# Side-chain swaps in a minibinder for ribosomal protein L7ae

The target is 50S ribosomal protein L7ae from Lachnospiraceae.

Target sequence: MRIRKLKSMLGIAAKAGKVESGGFCSENCIKSGKAFLVICAENASDRTKKTFKDMCAFRNVTYREVFDKDTLGHVIGKEERTSVAVKDEKIAAVILSLIDVQ

Starting binder: SAVLAEAREFKAVAREVMPDLREMAGPPTEASERRLREYEQALADLLRAFIRRALRGDPAEQRRVEREVVDSN

Co-folded model of the target and the binder:
């Protein structure tokens, strides 16, 4: 039930320009202090998950693992994606709330 | 009018999300009520940002869609 709302919210956030996706762009978003929430795909490699987990922890960025790569890409209107960074603090908080009640 | 239809769909989702956020906030406090108002404003701002990106180059249509969907809340 809340999965549909989470997918829709991510999709609109992407269309509104509040999302970066892909490994390089997500890393840059974290390093520049623009990321408020990073979502990594559940089926990303352990190495990729560790990389993003460690970067987020160092920068005090909230990190979650949600969806497989195909779903994560599809909900933001793209092909498969390993990672997504949300660039808006309040929208990130809304999305995080939807993730954490699942 | 595809943008208008999509904006209306987003507004419907936002309306469904707000009760979830209110339920998660628990008993009302000054802080939780302020946070819920901030979330509601953030959703309106997100919808506005979507409309402006989708209709860039057409400010009159941007305003019309914003008035119809965002400002009617």
């Amino acid at each position: 039930m809340r999965i549909r709302k989470l997918k829709s919210m991510l999709g609109i956030a992407a269309k509104a320009g509040k999302v970066e996706s892909g490994g390089f762009c997500s890393e840059n978003c974290i390093k520049s202090g623009k990321a408020f929430l990073v979502i990594c795909a559940e089926n990303a490699s352990d190495r990729t998950k560790k990389t993003f987990k460690d970067m987020c922890a160092f920068r005090n960025v909230t990190y979650r693992e949600v969806f497989d790569k195909d779903t994560l890409g599809h909900v933001i209107g793209k092909e498969e994606r390993t990672s997504v960074a949300v660039k808006d603090e309040k929208i990130a908080a809304v999305i995080l709330s939807l993730i954490d009640v699942q | 009018s595809a943008v208008l239809a999509e904006a209306r769909e987003f507004k419907a989702v936002a309306r469904e999300v707000m009760p979830d956020l209110r339920e998660m906030a628990g008993p009302p406090t000054e802080a939780s009520e302020r946070r819920l108002r901030e979330y509601e404003q953030a959703l309106a701002d997100l919808l506005r940002a979507f409309i402006r990106r989708a209709l860039r180059g057409d400010p009159a249509e941007q305003r019309r869609v914003e008035r119809e969907v965002v400002d009617s809340n």

All structures and binding outcomes here are computed predictions, not measurements.

## Candidate 1: V13L/R53D

With V13L/R53D in place, the binder is predicted to bind worse than its parent, the starting design. In binder helix 1, Leu13 keeps Val13's contact with target Ser8 and adds Lys5 and Met9. In helix 2, Arg53 hydrogen-bonds to the target's Lys15 backbone and lies against Ala16 and Gly17, whereas the short, acidic Asp53 only grazes Lys15. That loss may outweigh leucine's extra reach, and the parent stays.

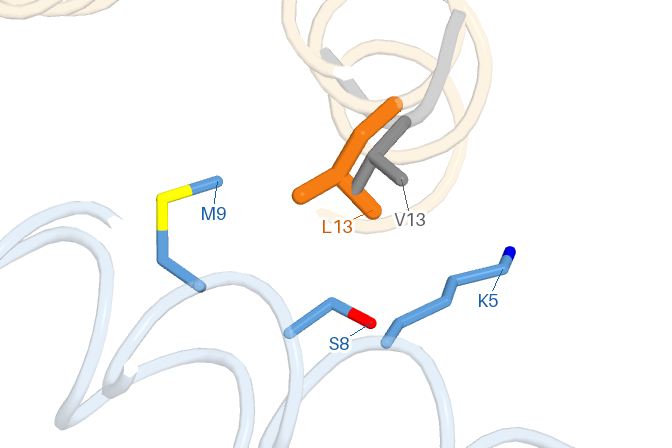
V13L beside target Lys5, Ser8 and Met9, with the old side chain gray, the new one orange and target residues blue. Here and below, any dashes link polar atoms that lie close in one sampled model; the text goes by what most predictions agree on, which may be fewer bonds.

## Candidate 2: F10M/A49I/R53K

The predicted effect of F10M/A49I/R53K is to leave binding about as it is. Binder Phe10 touches target Met9 and Ile12, while Met10 touches Ile12 and Lys15. Binder Ile49 firms up a faint contact with target Ala16, which Lys53 also meets, though without arginine's backbone hydrogen bond. Gains and losses may cancel, and the swaps are not kept.

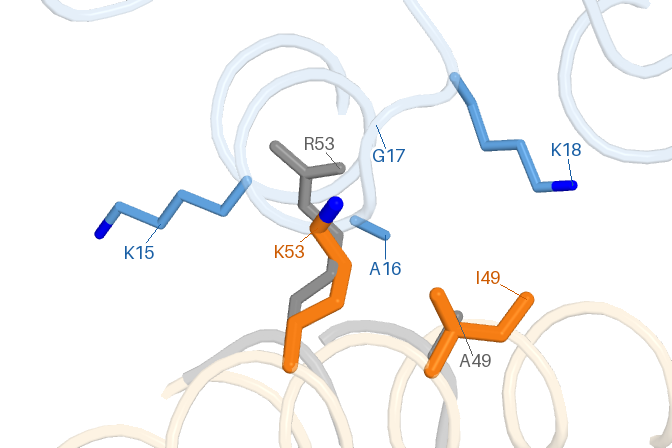
R53K and A49I beside target Lys15, Ala16, Gly17 and Lys18.

## Candidate 3: Y39A/L43W

Following Y39A/L43W, the binder is expected to bind far more weakly. The ring of Tyr39, in binder helix 2, covers target Ala93 and Val94, and alanine leaves only a glancing touch on Val94. Binder Trp43 meets target Met9 just as Leu43 does, so its bulk appears to offer nothing in return for the uncovered nonpolar patch.

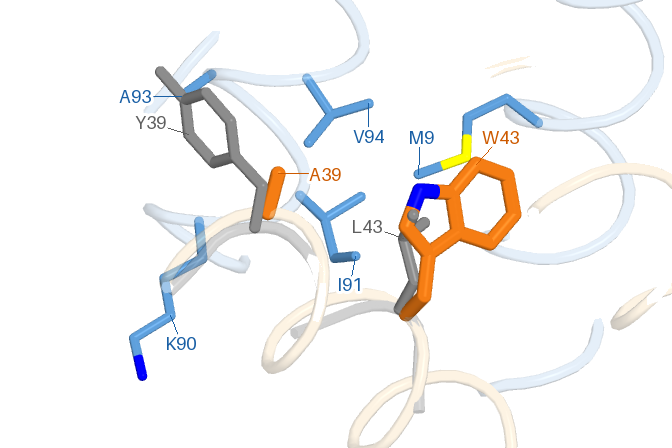
L43W and Y39A with target Met9, Ile91, Ala93 and Val94.

## Candidate 4: L43F/F50G

With L43F/F50G, modelled binding is worse. Binder Phe43 extends beyond target Met9 to Ile91 and Val94. Further along helix 2, however, Gly50 all but gives up Phe50's contacts with target Lys15 and Ala16. Glycine also tends to destabilize helices, so the cost could lie in both the fold and the interface.

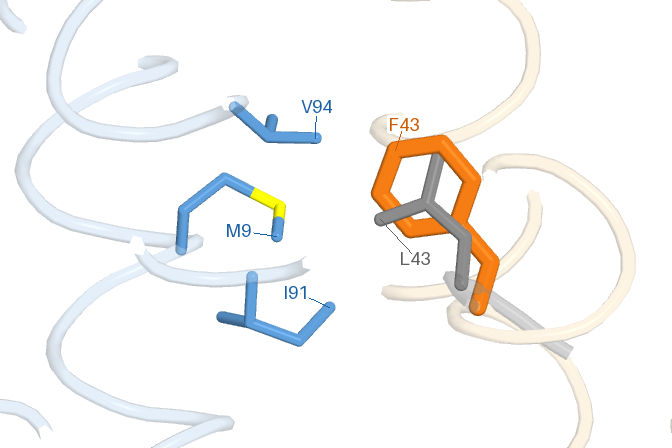
L43F among target Met9, Ile91 and Val94.

## Candidate 5: F10H/R35E/A44R

What F10H/R35E/A44R does to predicted binding is strengthen it. Binder His10 keeps Phe10's contact with target Ile12 but leaves Met9. Binder Val13 and Val17 now reach that methionine, and Val13 also meets target Ile12, so the smaller ring may let helix 1 settle differently. Binder positions 35 and 44 make no lasting target contact before or after, and no swap can be credited alone. This candidate becomes the parent.

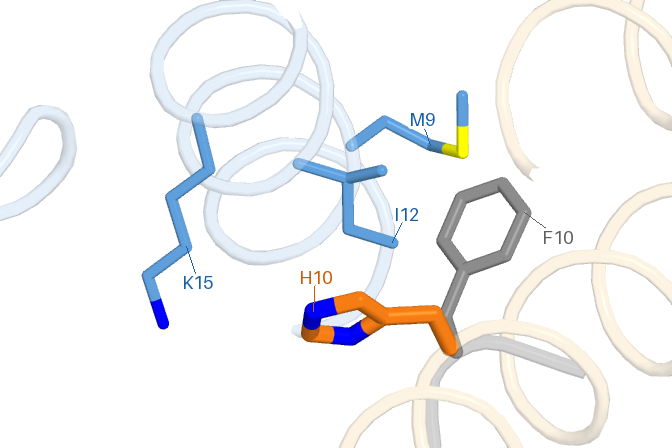
F10H beside target Met9, Ile12 and Lys15.

## Candidate 6: V13D/E16L

After V13D/E16L, computed binding is far weaker. Binder Val13 sits against target Ser8, Met9 and Ile12, while Asp13 only brushes Ser8, plausibly because a carboxylate is costly to bury on this largely nonpolar surface. Binder Leu16 forfeits Glu16's salt bridge to target Arg4, along with its backbone hydrogen bond and contact with Lys5.

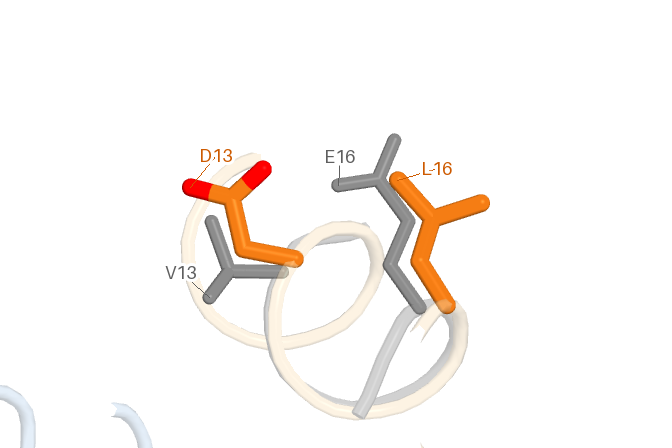
V13D and E16L, with the old binder laid onto the new pose and no target residue close enough to draw.

## Candidate 7: H10V/L43Y/F50M

With H10V/L43Y/F50M in place, the binder is predicted to bind far worse, and it docks differently. Binder Val10 loses histidine's contact with target Ile12, and Met50 loses phenylalanine's contacts with target Lys15 and Ala16. Binder position 43 moves from target Met9 to Ile12. The larger, more polar tyrosine may not fit leucine's site, though any of the swaps could drive the shift.

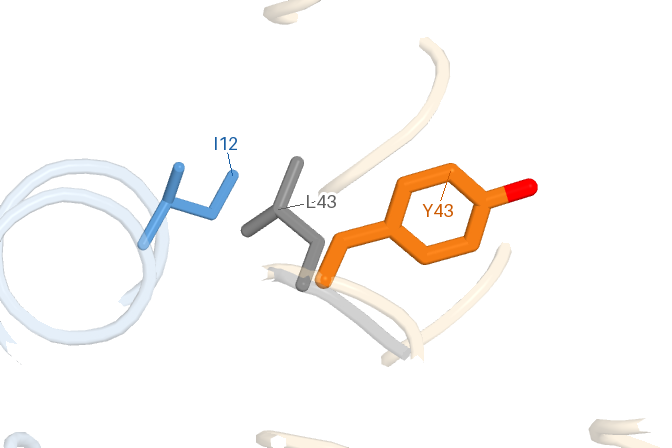
L43Y near target Ile12, with the old binder laid onto the new pose.

## Candidate 8: A42K/L46M

The modelled effect of A42K/L46M is to weaken binding greatly. In the parent, binder Ala42 rests against target Lys90, and Leu46 nestles among target Ile12, Ala16 and Ile91. The candidate cannot be placed reliably, so its contacts are unknown. Repulsion between the lysines and the loss of leucine's branched shape are both possible causes.

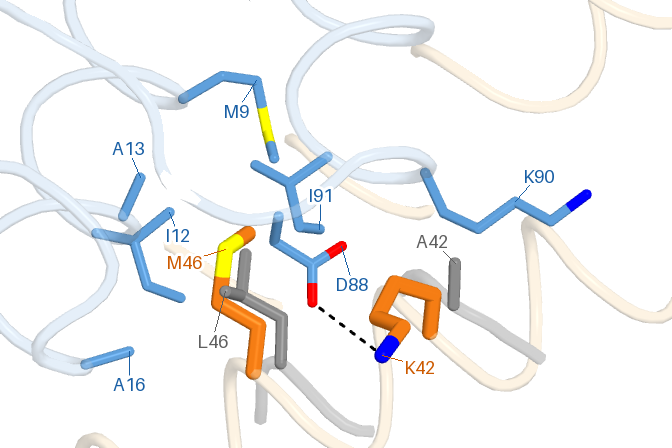
L46M and A42K with target Ile12, Ala16, Lys90 and Ile91.

## Candidate 9: V3T/P19E

Following V3T/P19E, the binder is predicted to bind more strongly. Neither helix 1 position holds a target contact before or after. Elsewhere, binder Leu46 gains target Ala13, while binder Val13 loses target Met9, Met24 loses target Ser97, and Glu16 loses its backbone hydrogen bond to target Lys5. These shifts do not explain the gain, but replacing a proline may steady the helix. Both swaps carry forward into the new parent.

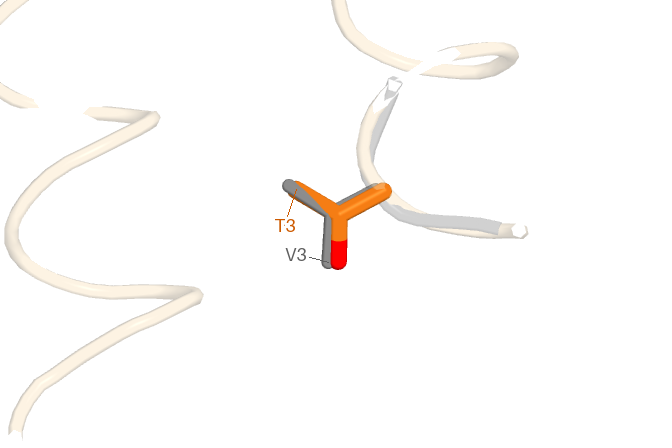
V3T, with no target residue close enough to draw.

## Candidate 10: V17Y/M24S/L46V

With V17Y/M24S/L46V, expected binding is far worse. Binder Leu46 fills a pocket lined by target Ile12, Ala13, Ala16, Lys18 and Ile91, and the shorter valine reaches only Ile91. Binder Ser24 loses methionine's contact with target Val101. Binder Tyr17 leaves target Lys5 and Met9 for Val94, Leu98 and a hydrogen bond to Ser97, which apparently cannot make up for the lost hydrophobic packing.

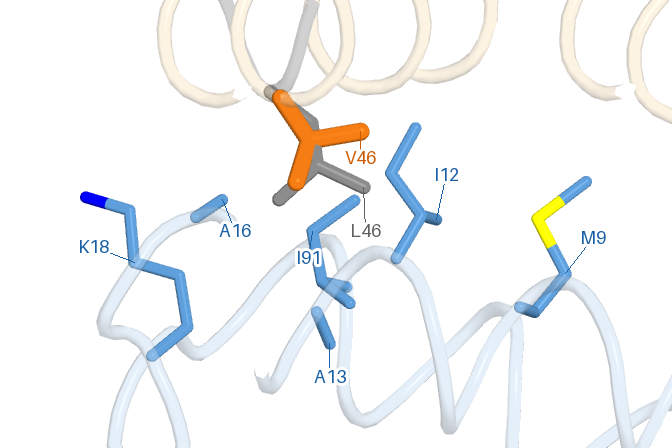
L46V among target Ile12, Ala13, Ala16, Lys18 and Ile91.

## Candidate 11: L21A/R53M

What L21A/R53M does to computed binding is weaken it. Binder Ala21 is too short to keep leucine's contact with target Val94. Binder Met53 still touches target Ala16, but it loses Gly17 and its side chain has no donor for the hydrogen bond to the target's Lys15 backbone. Either loss could contribute.

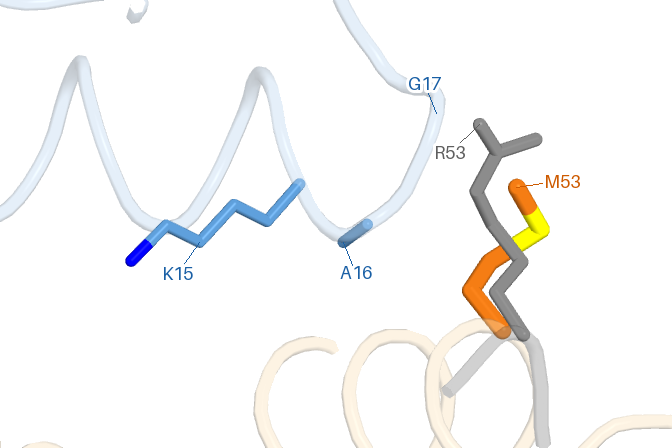
R53M beside target Lys15, Ala16 and Gly17.

## Candidate 12: L43Y/L46E/A49S

After L43Y/L46E/A49S, the binder is modelled as binding more weakly, in a changed orientation. Binder Glu46 lies against target Gly11 and Ile12, leaving most of leucine's pocket. Binder Tyr43 again trades target Met9 for Ile12, and Ser49 exchanges alanine's contact with target Ala16 for a faint one with Lys15. A charge in the hydrophobic pocket may encourage the rearrangement.

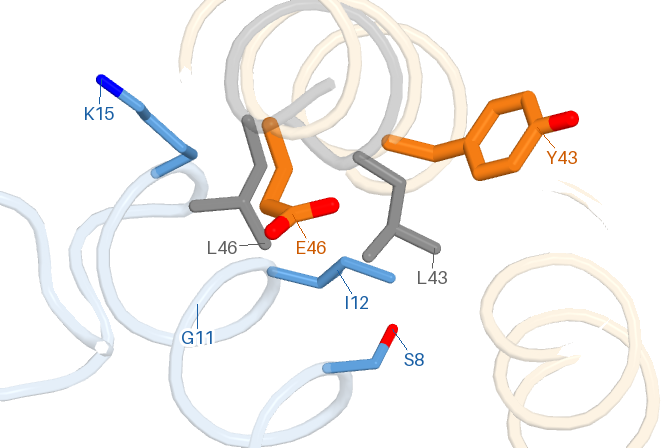
L46E and L43Y near target Ser8, Gly11, Ile12 and Lys15, with the old binder laid onto the new pose.

## Candidate 13: D20F/L21A/R53F

With D20F/L21A/R53F in place, predicted binding is far worse. Binder Phe20 spreads over target Arg2, Lys5, Leu98 and Val101 but cannot form Asp20's salt bridges to Arg2 and Lys5. Binder Ala21 again loses target Val94, and Phe53 merely skims target Lys15 and Ala16, without the hydrogen bond. Added aromatic surface seems a poor substitute for these interactions.

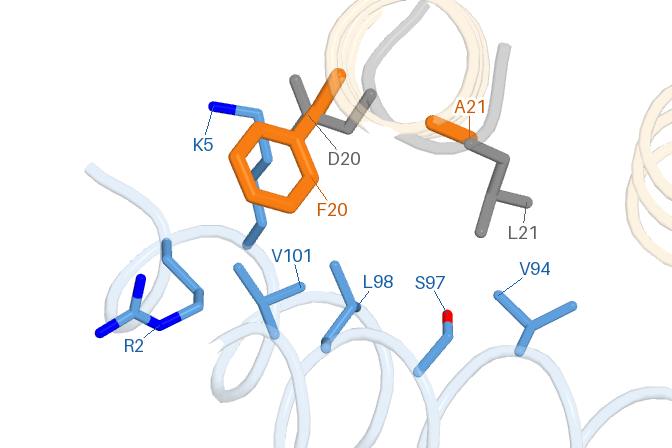
D20F and L21A with target Arg2, Lys5, Val94, Leu98 and Val101.

## Candidate 14: V13N/A42F

The expected effect of V13N/A42F is to weaken binding sharply. In the parent, binder Val13 contacts target Ser8 and Ile12, and Ala42 contacts target Lys90. No dependable arrangement emerges for the candidate, so any explanation is tentative: the amide may be too polar for valine's site, and the ring too large for alanine's.

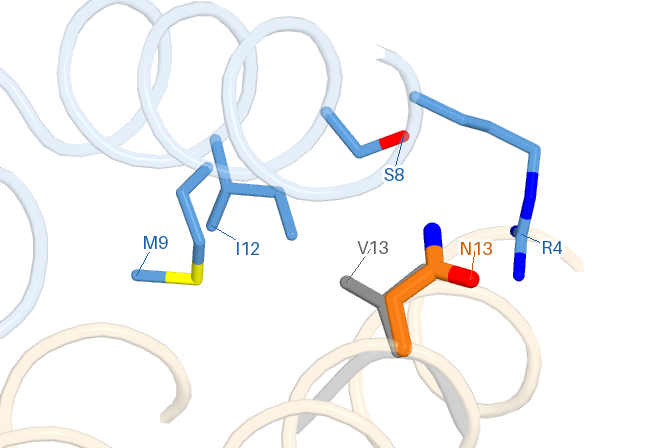
V13N near target Arg4, Ser8, Met9 and Ile12, with the candidate laid onto the parent's pose.

## Candidate 15: E38W/L46N

Following E38W/L46N, the binder is predicted to bind far more weakly, and it sits differently on the target. Binder Glu38 only just reaches target Lys90, whereas Trp38 lies against target Lys15 and Ala16. Binder Asn46 hydrogen-bonds to target Lys15 instead of filling leucine's pocket, which suggests that a polar side chain cannot anchor helix 2 there.

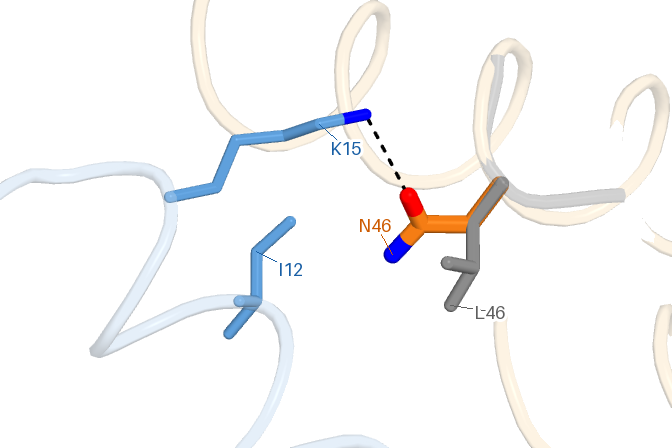
L46N near target Ile12 and Lys15, with the old binder laid onto the new pose.

## Candidate 16: H10M/D20Y

With H10M/D20Y, computed binding is worse. Binder Met10 keeps target Ile12 and adds Lys15. Binder Tyr20 lies along target Arg2, Lys5 and Leu98, but aspartate's salt bridges are gone, and binder Leu21 slips off target Val94. As with phenylalanine, a neutral ring probably suits this basic patch less well than a carboxylate.

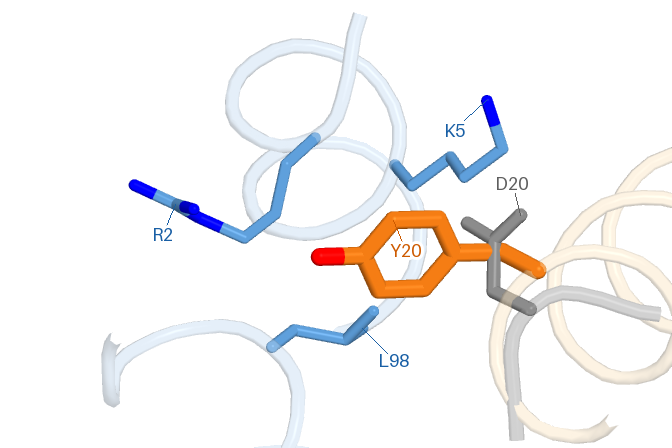
D20Y beside target Arg2, Lys5 and Leu98.

## Candidate 17: D20N/L43M/R53Q

What D20N/L43M/R53Q does to modelled binding is weaken it greatly. Binder Asn20 has only a hydrogen bond to target Arg2 in place of the salt bridges. Binder Gln53 keeps target Ala16 but loses Gly17 and the bond to the Lys15 backbone. Binder Met43 holds target Met9 and adds Val94, while Leu46 loses target Ala13. Since asparagine nearly matches aspartate in shape, charge may be what counts at position 20, although the other swaps cloud the comparison.

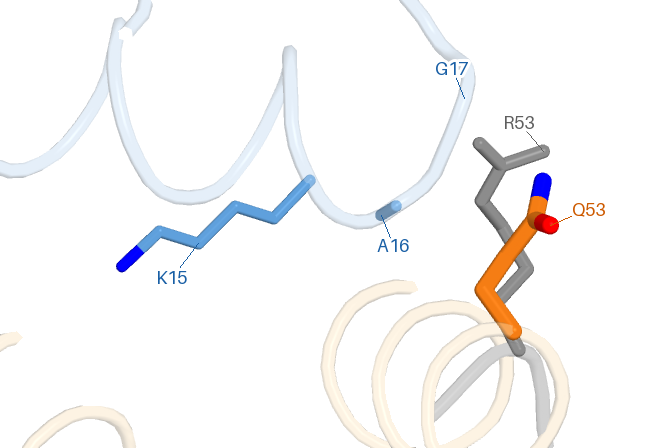
R53Q beside target Lys15, Ala16 and Gly17.

## Candidate 18: H10F/V13S/L21W

After H10F/V13S/L21W, the binder is expected to bind far more weakly. Binder Phe10 regains target Met9, and Trp21 extends from target Val94 to Ala93 and Ser97, hydrogen-bonding to the serine. However, binder Ser13 leaves target Ser8 and Ile12 for Lys5, and binder Val17 loses target Lys5 and Met9. The bulky indole and small polar serine may together unseat the middle of helix 1.

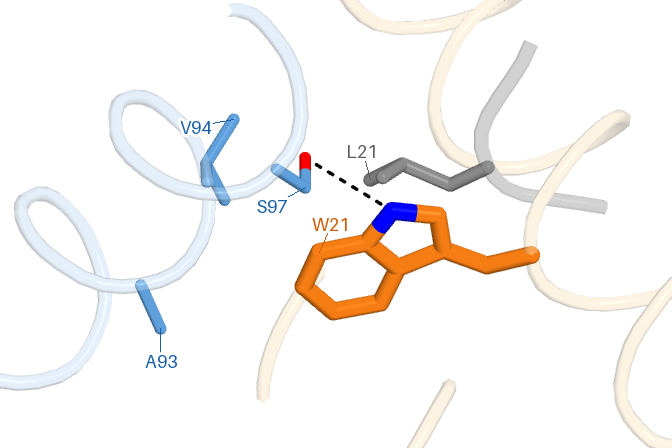
L21W beside target Ala93, Val94 and Ser97.

## Final design: V3T/F10H/P19E/R35E/A44R

The best design is candidate 9, which includes the swaps from candidate 5. It is predicted to bind far better than the starting binder, with a confidently modelled interface.

Final sequence: SATLAEAREHKAVAREVMEDLREMAGPPTEASERELREYEQALRDLLRAFIRRALRGDPAEQRRVEREVVDSN

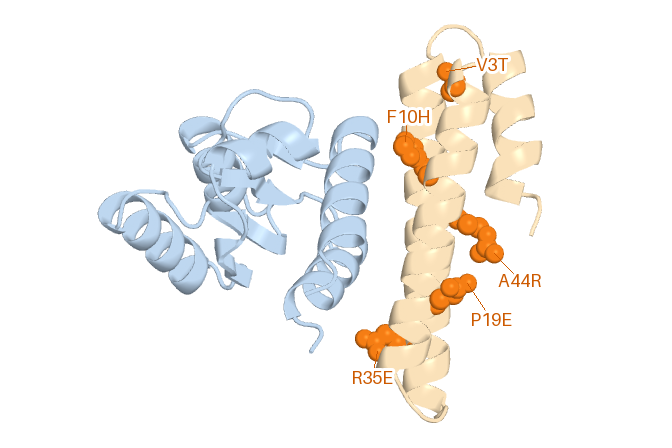
The whole final complex, with the target pale blue, the binder pale orange and side chains that differ from the start as orange spheres.

## What this target wants from a binder

Because the swaps come in groups, preferences at single positions are inferences. The predictions favor a closely fitted nonpolar core. On binder helix 2, Leu46 fills the pocket around target Ile12, Ala16 and Ile91, Leu43 meets target Met9, and a small Ala42 sits against target Lys90. The binder's aromatics flank them, Tyr39 over target Ala93 and Val94, and Phe50 over target Lys15 and Ala16. On helix 1, compact Val13 and Val17 follow the target helix from Lys5 to Ile12, while the longer Leu21 and Met24 reach target Val94 and Val101.

At the rim, the predictions favor binder acids facing target bases: Glu6 with Lys15, Glu16 with Arg4, and Asp20 with Arg2 and Lys5. Binder position 53 appears to suit a long, positive side chain, with arginine bonding to the target's Lys15 backbone and lysine tolerated alongside other swaps. The predicted gains come with His10 and with swaps away from the interface, including the removal of a helix proline.

The predictions disfavor polar or charged residues at binder positions 13 and 46, shortened side chains at 21, 39, 46 and 50, and loss of the charge at 20 or 53. Larger side chains often add contacts, but no candidate that gives up these anchors for them improves predicted binding.